Scientist: The target is a bacterial SAM-dependent methyltransferase: MKNNIFSDYPLEYDRWYDDNKNVYWPEIITLKRVVKKEEFGLEVGVGTGRFAIPLGVDIGIDPSFEMLQIAQTRGIEVVKGVGEDIPFKCDTFDYVLFVTTVCFLDNPVSAFKEAKRVLKKGGKLVIGMIPKESVLGKYHMRNREKSRFFRNAVFYNTEEIVRELKHMGFNKFKILQTLINYPDEKQYGKYSKIQKGYDRGSFVVITAKK

The starting design is a 70-residue minibinder: MKYNVLVLDPKDPKKIKRGTVYEDKDGELKVKIKSSGKTRTVEIENLKAFAKKNPKVKTSEGYQVVISPR

Structure prediction before any mutation:
Amino acid sequence: MKNNIFSDYPLEYDRWYDDNKNVYWPEIITLKRVVKKEEFGLEVGVGTGRFAIPLGVDIGIDPSFEMLQIAQTRGIEVVKGVGEDIPFKCDTFDYVLFVTTVCFLDNPVSAFKEAKRVLKKGGKLVIGMIPKESVLGKYHMRNREKSRFFRNAVFYNTEEIVRELKHMGFNKFKILQTLINYPDEKQYGKYSKIQKGYDRGSFVVITAKK
Amino acid sequence: MKYNVLVLDPKDPKKIKRGTVYEDKDGELKVKIKSSGKTRTVEIENLKAFAKKNPKVKTSEGYQVVISPR
């Protein structure tokens, strides 16, 4: 990730989740369906640890020293680095997690290859993302210049990501969606709807096995 | 320069341990790790150059030692 904006404004990014729990809680609850605390996990793009902490993720990696300082004070073991070059041996983790990270990667294909390498056989790749085809994805693309953090983000269709992962040999796909029609429709925090599939949710969680 | 040092035991990677970086009497940077109640020193040649190229796993005991700048 080449974006210094997270390094310049880590607390502003972090505080957004405190002010937007109607979005934050549904994302966490959806991820908890596919990530378990007893599993040994890595989060790529851990940021300040907003997802790693409630999910019980063991290790986080992020290129931003400033983000990692906050994550470390919250109790996450951290490593400075990028998803395209994960500094662990093959067959190390039960899962590798990306949450709102794929849109900031320089090379998503390279990052997915590294995730596959460090996953144990039968381990899972979990991607939480804002789909390009979603209401929120379209909103961010129309309002690029107004967004400090998403100005340089690259959004992908859910099908593009799934197709690439299938090409790499991932299997047993499971897709959940939440934030249905957000921001056009109100979200009720932990009571927000979670559905199988994609195309209506502004947050999707793709799970695939190595 | 300060470093984060994580130590993974391949038999029990969930129990992540920390190492510390210190400078010996000759000015070389080395890593102390604690495993199973024992403290040992892992010698990592040219630690600064090692950290520039991203952390690498170095140990003869099968541990995975990951070193990164803080």
């Amino acid at each position: 990730m080449k974006n210094n904006i997270f390094s310049d404004y880590p607390l502003e990014y972090d505080r957004w989740y405190d002010d937007n729990k109607n979005v934050y809680w549904p994302e966490i609850i959806t991820l908890k369906r596919v990530v378990k605390k007893e599993e040994f996990g890595l989060e790529v793009g851990v940021g300040t640890g907003r997802f790693a902490i409630p999910l019980g993720v063991d290790i986080g990696i992020d290129p931003s020293f400033e983000m990692l300082q906050i994550a470390q004070t919250r109790g996450i073991e951290v490593v400075k680095g990028v998803g395209e070059d994960i500094p662990f041996k093959c067959d190390t983790f039960d899962y590798v997690l990306f949450v709102t990270t794929v849109c900031f990667l320089d090379n998503p294909v390279s990052a997915f290859k590294e995730a596959k390498r460090v996953l144990k056989k039968g381990g899972k790749l979990v991607i939480g993302m804002i789909p390009k085809e979603s209401v929120l994805g379209k909103y961010h693309m129309r309002n690029r210049e107004k967004s400090r953090f998403f100005r340089n983000a690259v959004f992908y269709n859910t099908e593009e990501i799934v197709r690439e992962l299938k090409h790499m040999g991932f299997n047993k796909f499971k897709i959940l969606q939440t934030l249905i029609n957000y921001p056009d429709e109100k979200q009720y925090g932990k009571y927000s709807k979670i559905q199988k599939g994609y195309d209506r949710g502004s947050f999707v969680v793709i799970t695939a096995k190595k | 320069m300060k470093y984060n040092v994580l130590v993974l035991d391949p038999k029990d990677p969930k129990k992540i341990k920390r190492g510390t970086v210190y400078e010996d009497k000759d000015g070389e940077l080395k890593v102390k790790i604690k495993s199973s109640g024992k403290t040992r020193t892992v010698e990592i040649e040219n630690l600064k150059a090692f950290a520039k190229k991203n952390p690498k796993v170095k140990t003869s005991e099968g541990y995975q030692v990951v070193i990164s700048p803080r």

How does it sit?

Colleague: Binder strand residues Leu6, Leu8 and Val66 cover a hydrophobic patch formed by target Phe40, Ile59, Val79 and Phe88. A binder loop carrying Pro13, Lys14 and Ile16 meets target Phe40 and nearby acidic residues. These structures, and every gain or loss, are computational estimates rather than measurements.

Scientist: How do leucine in place of binder Lys17 and glutamine in place of both Pro69 and Arg70 alter recognition?

Colleague: Predicted recognition worsens sharply, with no reliable pose. Lys17 had no steady contact, and the others only grazed target Lys80 and Phe65, so contacts don't explain it.

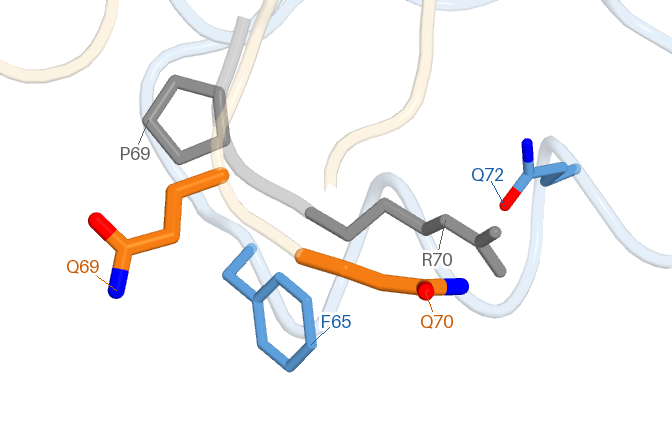
Gln69 and Gln70 overlaid near target Phe65, with old side chains gray, new ones orange and the target blue. Dashes in these pictures mark polar contacts in a single prediction; a bond that most other predictions lack is treated as absent in the text.

Scientist: With methionine in place of Leu8 and Asn54, and aspartate in place of Val66, is binding tighter?

Colleague: No, it is predicted to be far weaker. Val66 lay against target Val79, Pro87 and Phe88, where burying a charge is probably costly, though this step doesn't isolate that mutation.

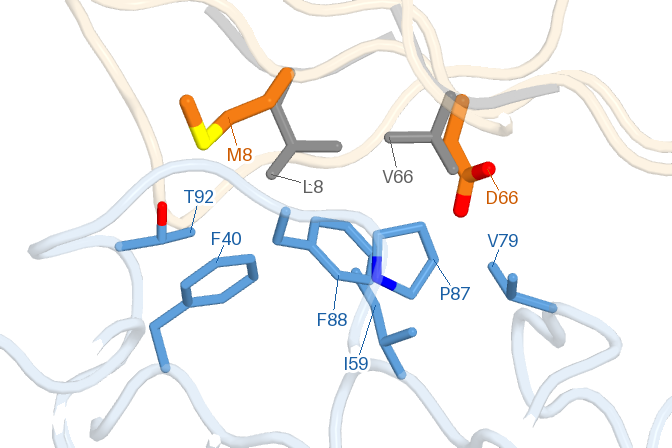
Met8 and Asp66 overlaid near target Phe40, Val79 and Phe88.

Scientist: How does arginine in place of Leu6 look, with asparagine replacing Leu8, alanine replacing Val66 and tyrosine replacing Arg70?

Colleague: Very poor; modelled binding collapses. Polar or smaller strand residues would plausibly leave target Ile59, Val79 and Phe88 without their hydrophobic cover.

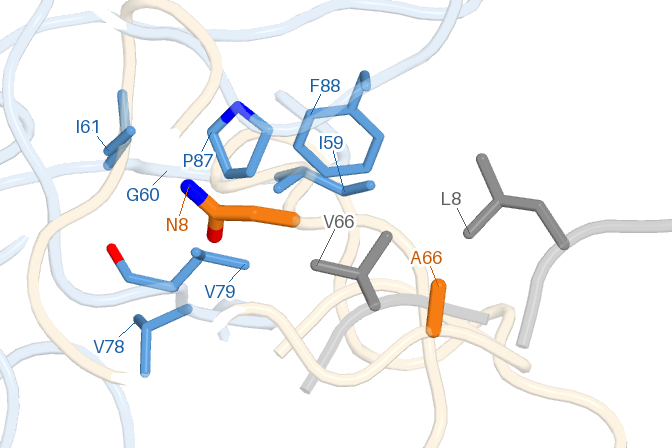
Ala66 and Asn8 overlaid near target Ile59, Val79 and Phe88.

Scientist: Which way does affinity shift with tyrosine in place of Asn4, phenylalanine replacing Leu8 and threonine replacing Lys14?

Colleague: Steeply downward, in the prediction. Lys14 formed a salt bridge with target Asp58 and hydrogen bonds to the target backbone at Lys37 and Glu39. Short, neutral threonine probably cannot substitute.

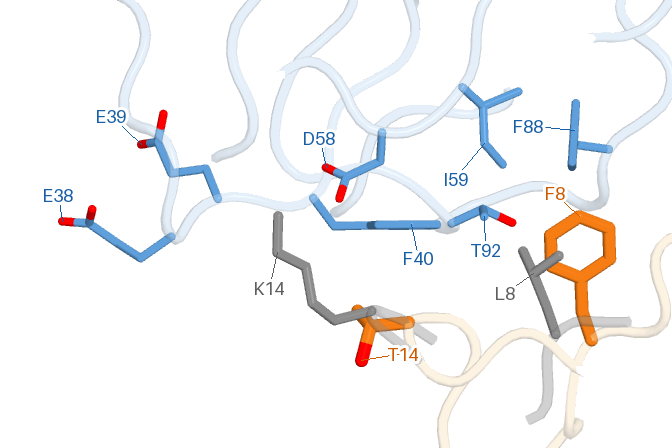
Thr14 and Phe8 overlaid near target Phe40, Asp58 and Phe88.

Scientist: Is affinity enhanced by proline in place of Asn4, lysine replacing Pro13, and arginine replacing Lys14 and Gln64?

Colleague: No, predicted affinity is greatly diminished. Pro13 rested on target Phe40, and Gln64 hydrogen-bonded to target Lys89 and Thr92. Keeping position 14 positive isn't enough in this combination.

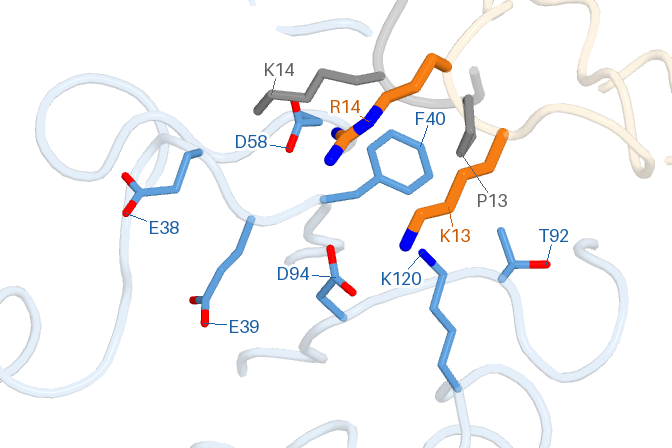
Arg14 and Lys13 overlaid near target Phe40 and Asp58.

Scientist: What happens to recognition with asparagine in place of Ser36, leucine replacing Lys58, and glutamine replacing Pro69 and Arg70?

Colleague: Predicted recognition improves, making this the best design so far. Gln70 settles against target Phe65, which arginine only brushed, and Leu58 grazes target Lys89, though neither can be credited alone. Both glutamines appeared in the first step, which casts suspicion on Leu17 there.

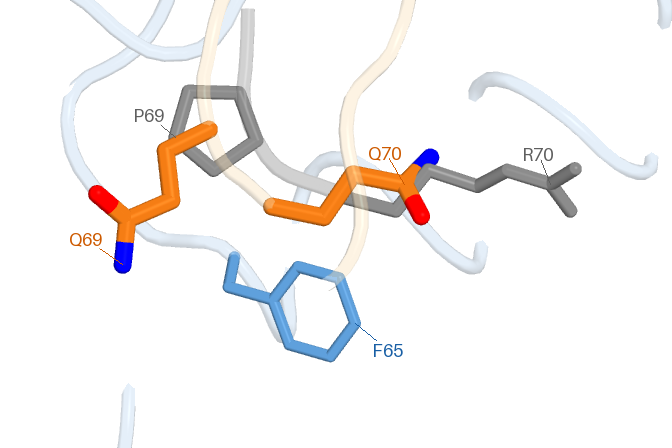
The Gln69 and Gln70 mutations with target Phe65.

Scientist: Building on that, does aspartate in place of Lys14, with tyrosine replacing Val66 and leucine replacing Ser68, tighten binding?

Colleague: No, computed binding is much weaker. Target Asp58 would face a like charge instead of its salt-bridge partner, and tyrosine may crowd the patch that valine fitted.

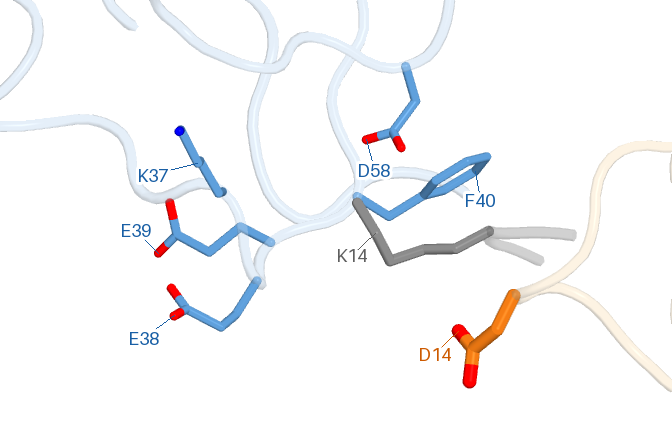
Asp14 overlaid near target Glu39 and Asp58.

Scientist: How does phenylalanine in place of Leu8 look, with aspartate replacing Pro13 and tryptophan replacing Val57?

Colleague: Poor; predicted binding deteriorates badly. Strand residue Val57 nestled against target Pro87, Phe88 and Lys89, and Leu8 also touched that phenylalanine. Aromatic rings may be too bulky here.

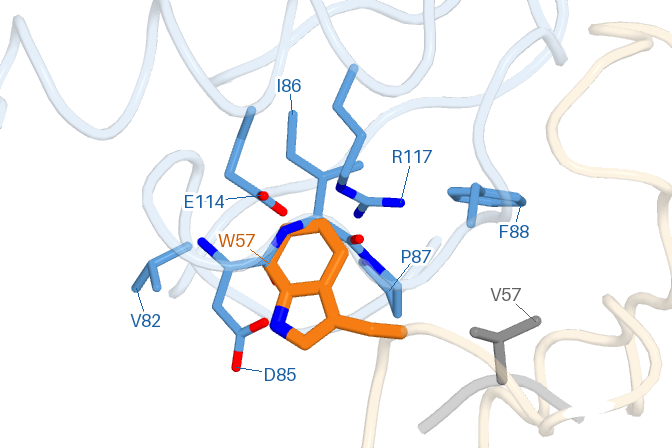
Trp57 overlaid near target Pro87 and Phe88.

Scientist: Where does affinity go with phenylalanine in place of Ile33, aspartate replacing Glu45 and leucine replacing Ala51?

Colleague: Upward, by prediction, and all three carry forward. These strand, loop and helix positions have no steady target contact before or after, and Leu8 loses its contact with target Ile59, so the interface doesn't explain the gain.

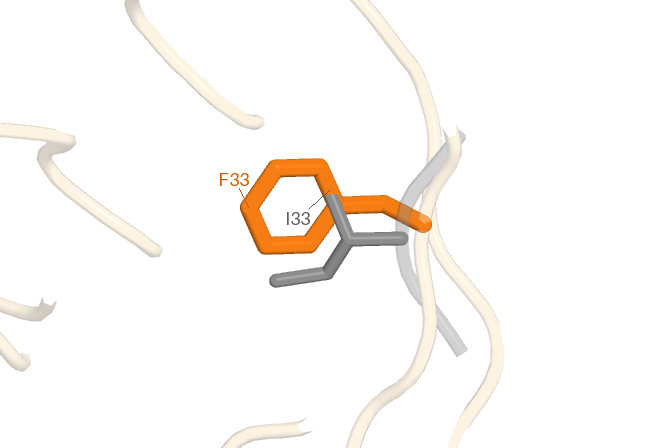
The Phe33 mutation, with no target residue close enough to draw.

Scientist: Does asparagine in place of Pro13, with isoleucine replacing Lys14 and serine replacing Gln70, enhance affinity?

Colleague: No, expected affinity falls far below the best design so far. Isoleucine cannot form the salt bridge to target Asp58, and serine may not reach target Phe65.

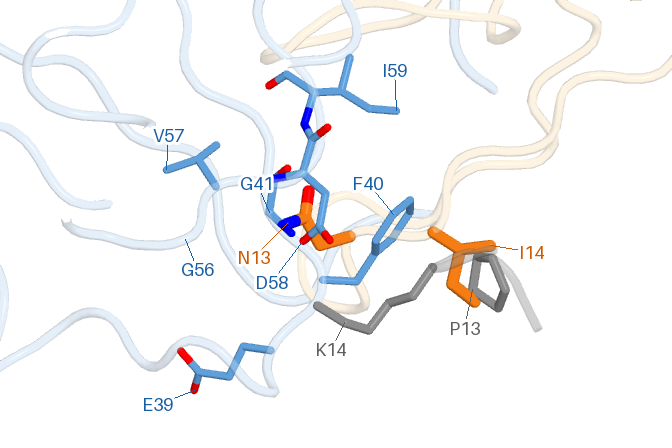
Ile14 and Asn13 overlaid near target Phe40 and Asp58.

Scientist: How does recognition respond to alanine in place of Leu8 and Val57, and threonine in place of Ile16?

Colleague: It worsens greatly in the model. Ile16 lay across target Asp58, Ile59 and Glu77. All three mutations remove nonpolar surface, probably leaving gaps in the packing.

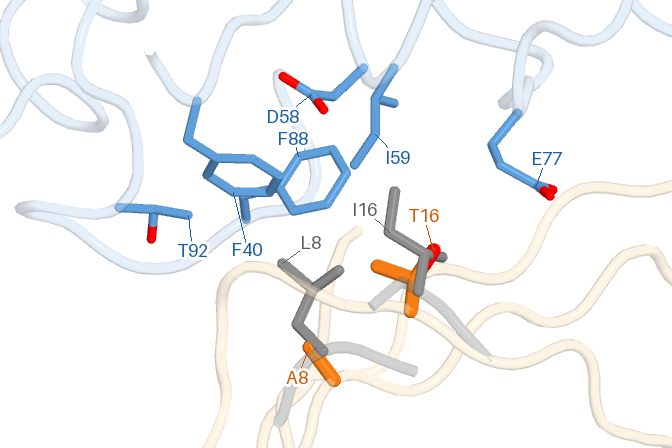
Thr16 and Ala8 overlaid near target Phe40, Ile59 and Phe88.

Scientist: Is binding tighter with arginine in place of Leu8, glutamate replacing Lys14, leucine replacing Pro55 and aspartate replacing Ser68?

Colleague: No, far weaker binding is predicted. Arginine would bring charge against target Phe40 and Phe88, while glutamate probably repels target Asp58.

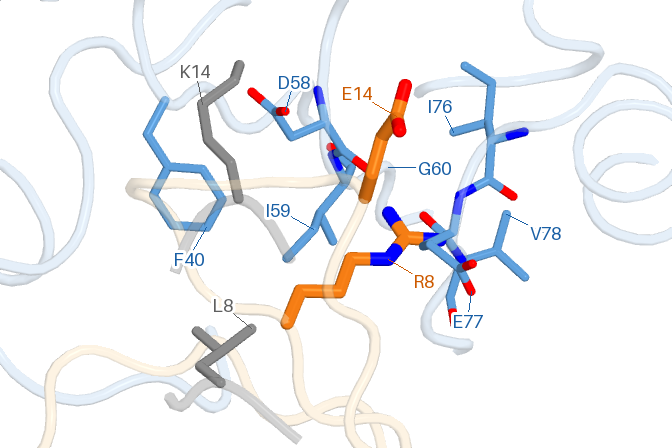
Glu14 and Arg8 overlaid near target Phe40, Asp58 and Ile59.

Scientist: How about valine in place of Leu6, alanine replacing Pro13 and arginine replacing Pro55?

Colleague: Very poor for modelled binding. Loop residue Pro55 sat against target Val79, Gly81 and Pro87, an unlikely home for a long, charged side chain. Shortening Leu6 may also loosen its packing against target Glu77 and Val79.

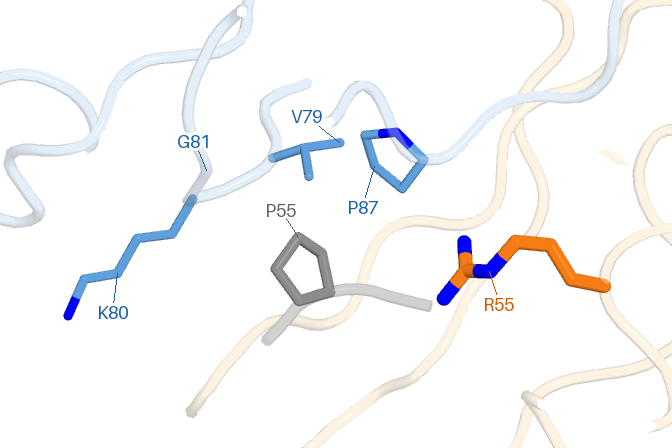
Arg55 overlaid near target Val79, Gly81 and Pro87.

Scientist: Predict the affinity shift for histidine in place of Arg18, tyrosine replacing Lys56 and leucine replacing Gln69.

Colleague: Upward; predicted affinity rises, and this becomes the best design so far. Loop position 18 trades a salt bridge with target Glu77 for a hydrogen bond. The other two lose faint contacts, and binder Asn4 loses a hydrogen bond to target Val78, so the contacts offer no clear reason.

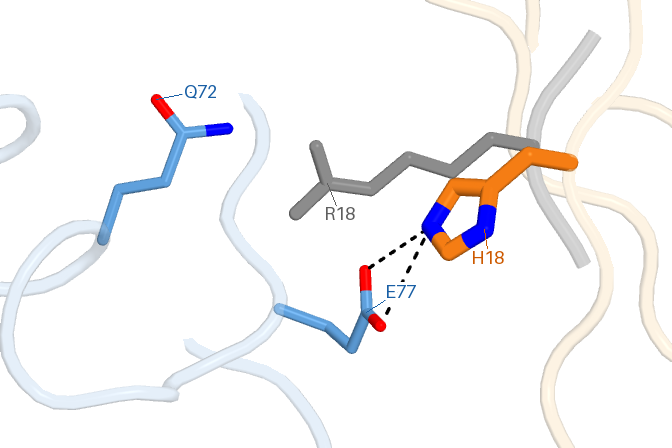
The His18 mutation with target Gln72 and Glu77.

Scientist: Is affinity enhanced by glutamate in place of Leu8 and Lys14, and lysine in place of Ile16?

Colleague: No, computed affinity is severely diminished. Leu8 and Ile16 both covered target Phe40 and Ile59, where charges would probably shed water without compensation. The charge facing target Asp58 is also reversed.

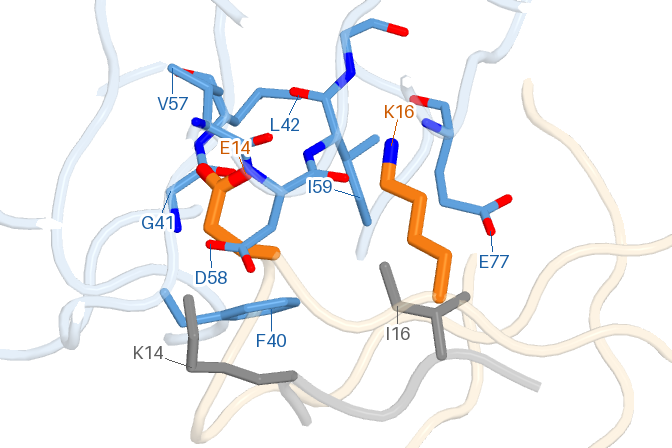
Glu14 and Lys16 overlaid near target Phe40, Asp58 and Ile59.

Scientist: How is recognition altered by valine in place of Lys14, threonine replacing Val57 and methionine replacing Val66?

Colleague: Predicted recognition is much worse. Valine's side chain offers none of lysine's hydrogen bonds, and longer methionine may fit poorly against target Val79 and Phe88.

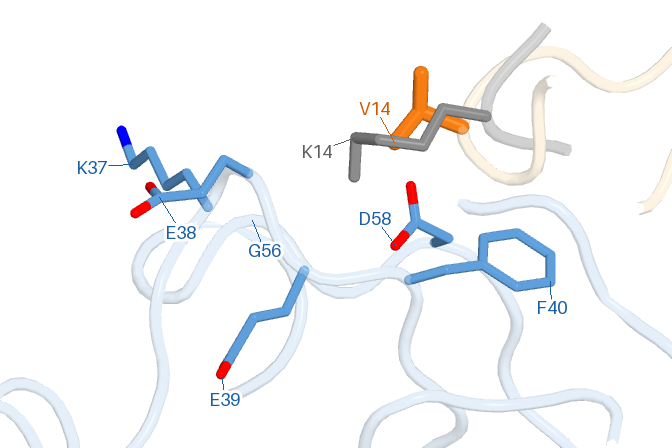
Val14 overlaid near target Lys37, Glu39 and Asp58.

Scientist: Does leucine in place of Pro13, with tyrosine replacing Leu58 and lysine replacing Gln64, give tighter binding?

Colleague: No, it is expected to be far weaker. Glutamine both donates and accepts hydrogen bonds, whereas lysine only donates and may repel target Lys89. Losing proline could also loosen the loop over target Phe40.

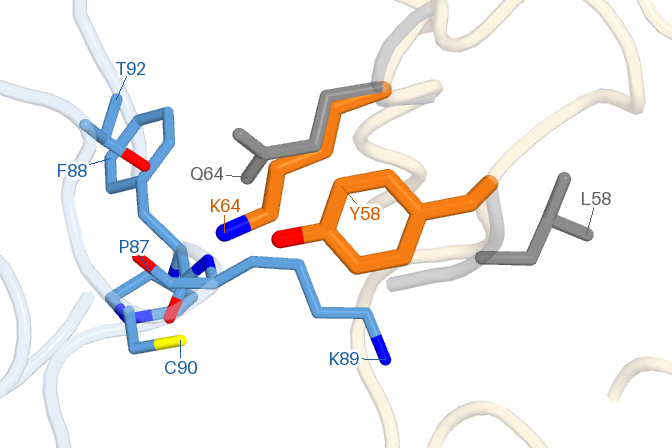
Lys64 and Tyr58 overlaid near target Lys89 and Thr92.

Scientist: Which design is best overall?

Colleague: The one carrying His18, Phe33, Asn36, Asp45, Leu51, Tyr56, Leu58, Leu69 and Gln70. It is predicted to be far better than the start, with a confidently modelled interface: MKYNVLVLDPKDPKKIKHGTVYEDKDGELKVKFKSNGKTRTVEIDNLKAFLKKNPYVLTSEGYQVVISLQ

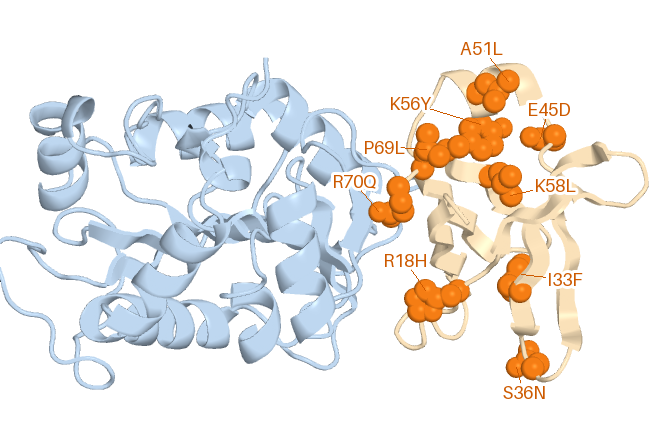
The final complex, with the target pale blue, the binder pale orange and mutated side chains as orange spheres.

Scientist: What does this target want from a binder?

Colleague: The predictions favor medium-sized aliphatic side chains at binder positions 6, 8, 16 and 66, covering target Phe40, Ile59, Val79 and Phe88, bordered by compact Pro13, Pro55 and Val57. They favor Lys14 for target Asp58 and the nearby backbone, Gln64 for target Lys89 and Thr92, and a polar partner at position 18 for target Glu77. Binder Lys53 also ends up paired with target Asp85.

They argue against adding charge or aromatic bulk to the hydrophobic patch, shrinking its side chains, or replacing Lys14 or Pro13. The predicted gains come at the rim or away from the interface, and because mutations always come in groups, each single-position preference remains an inference.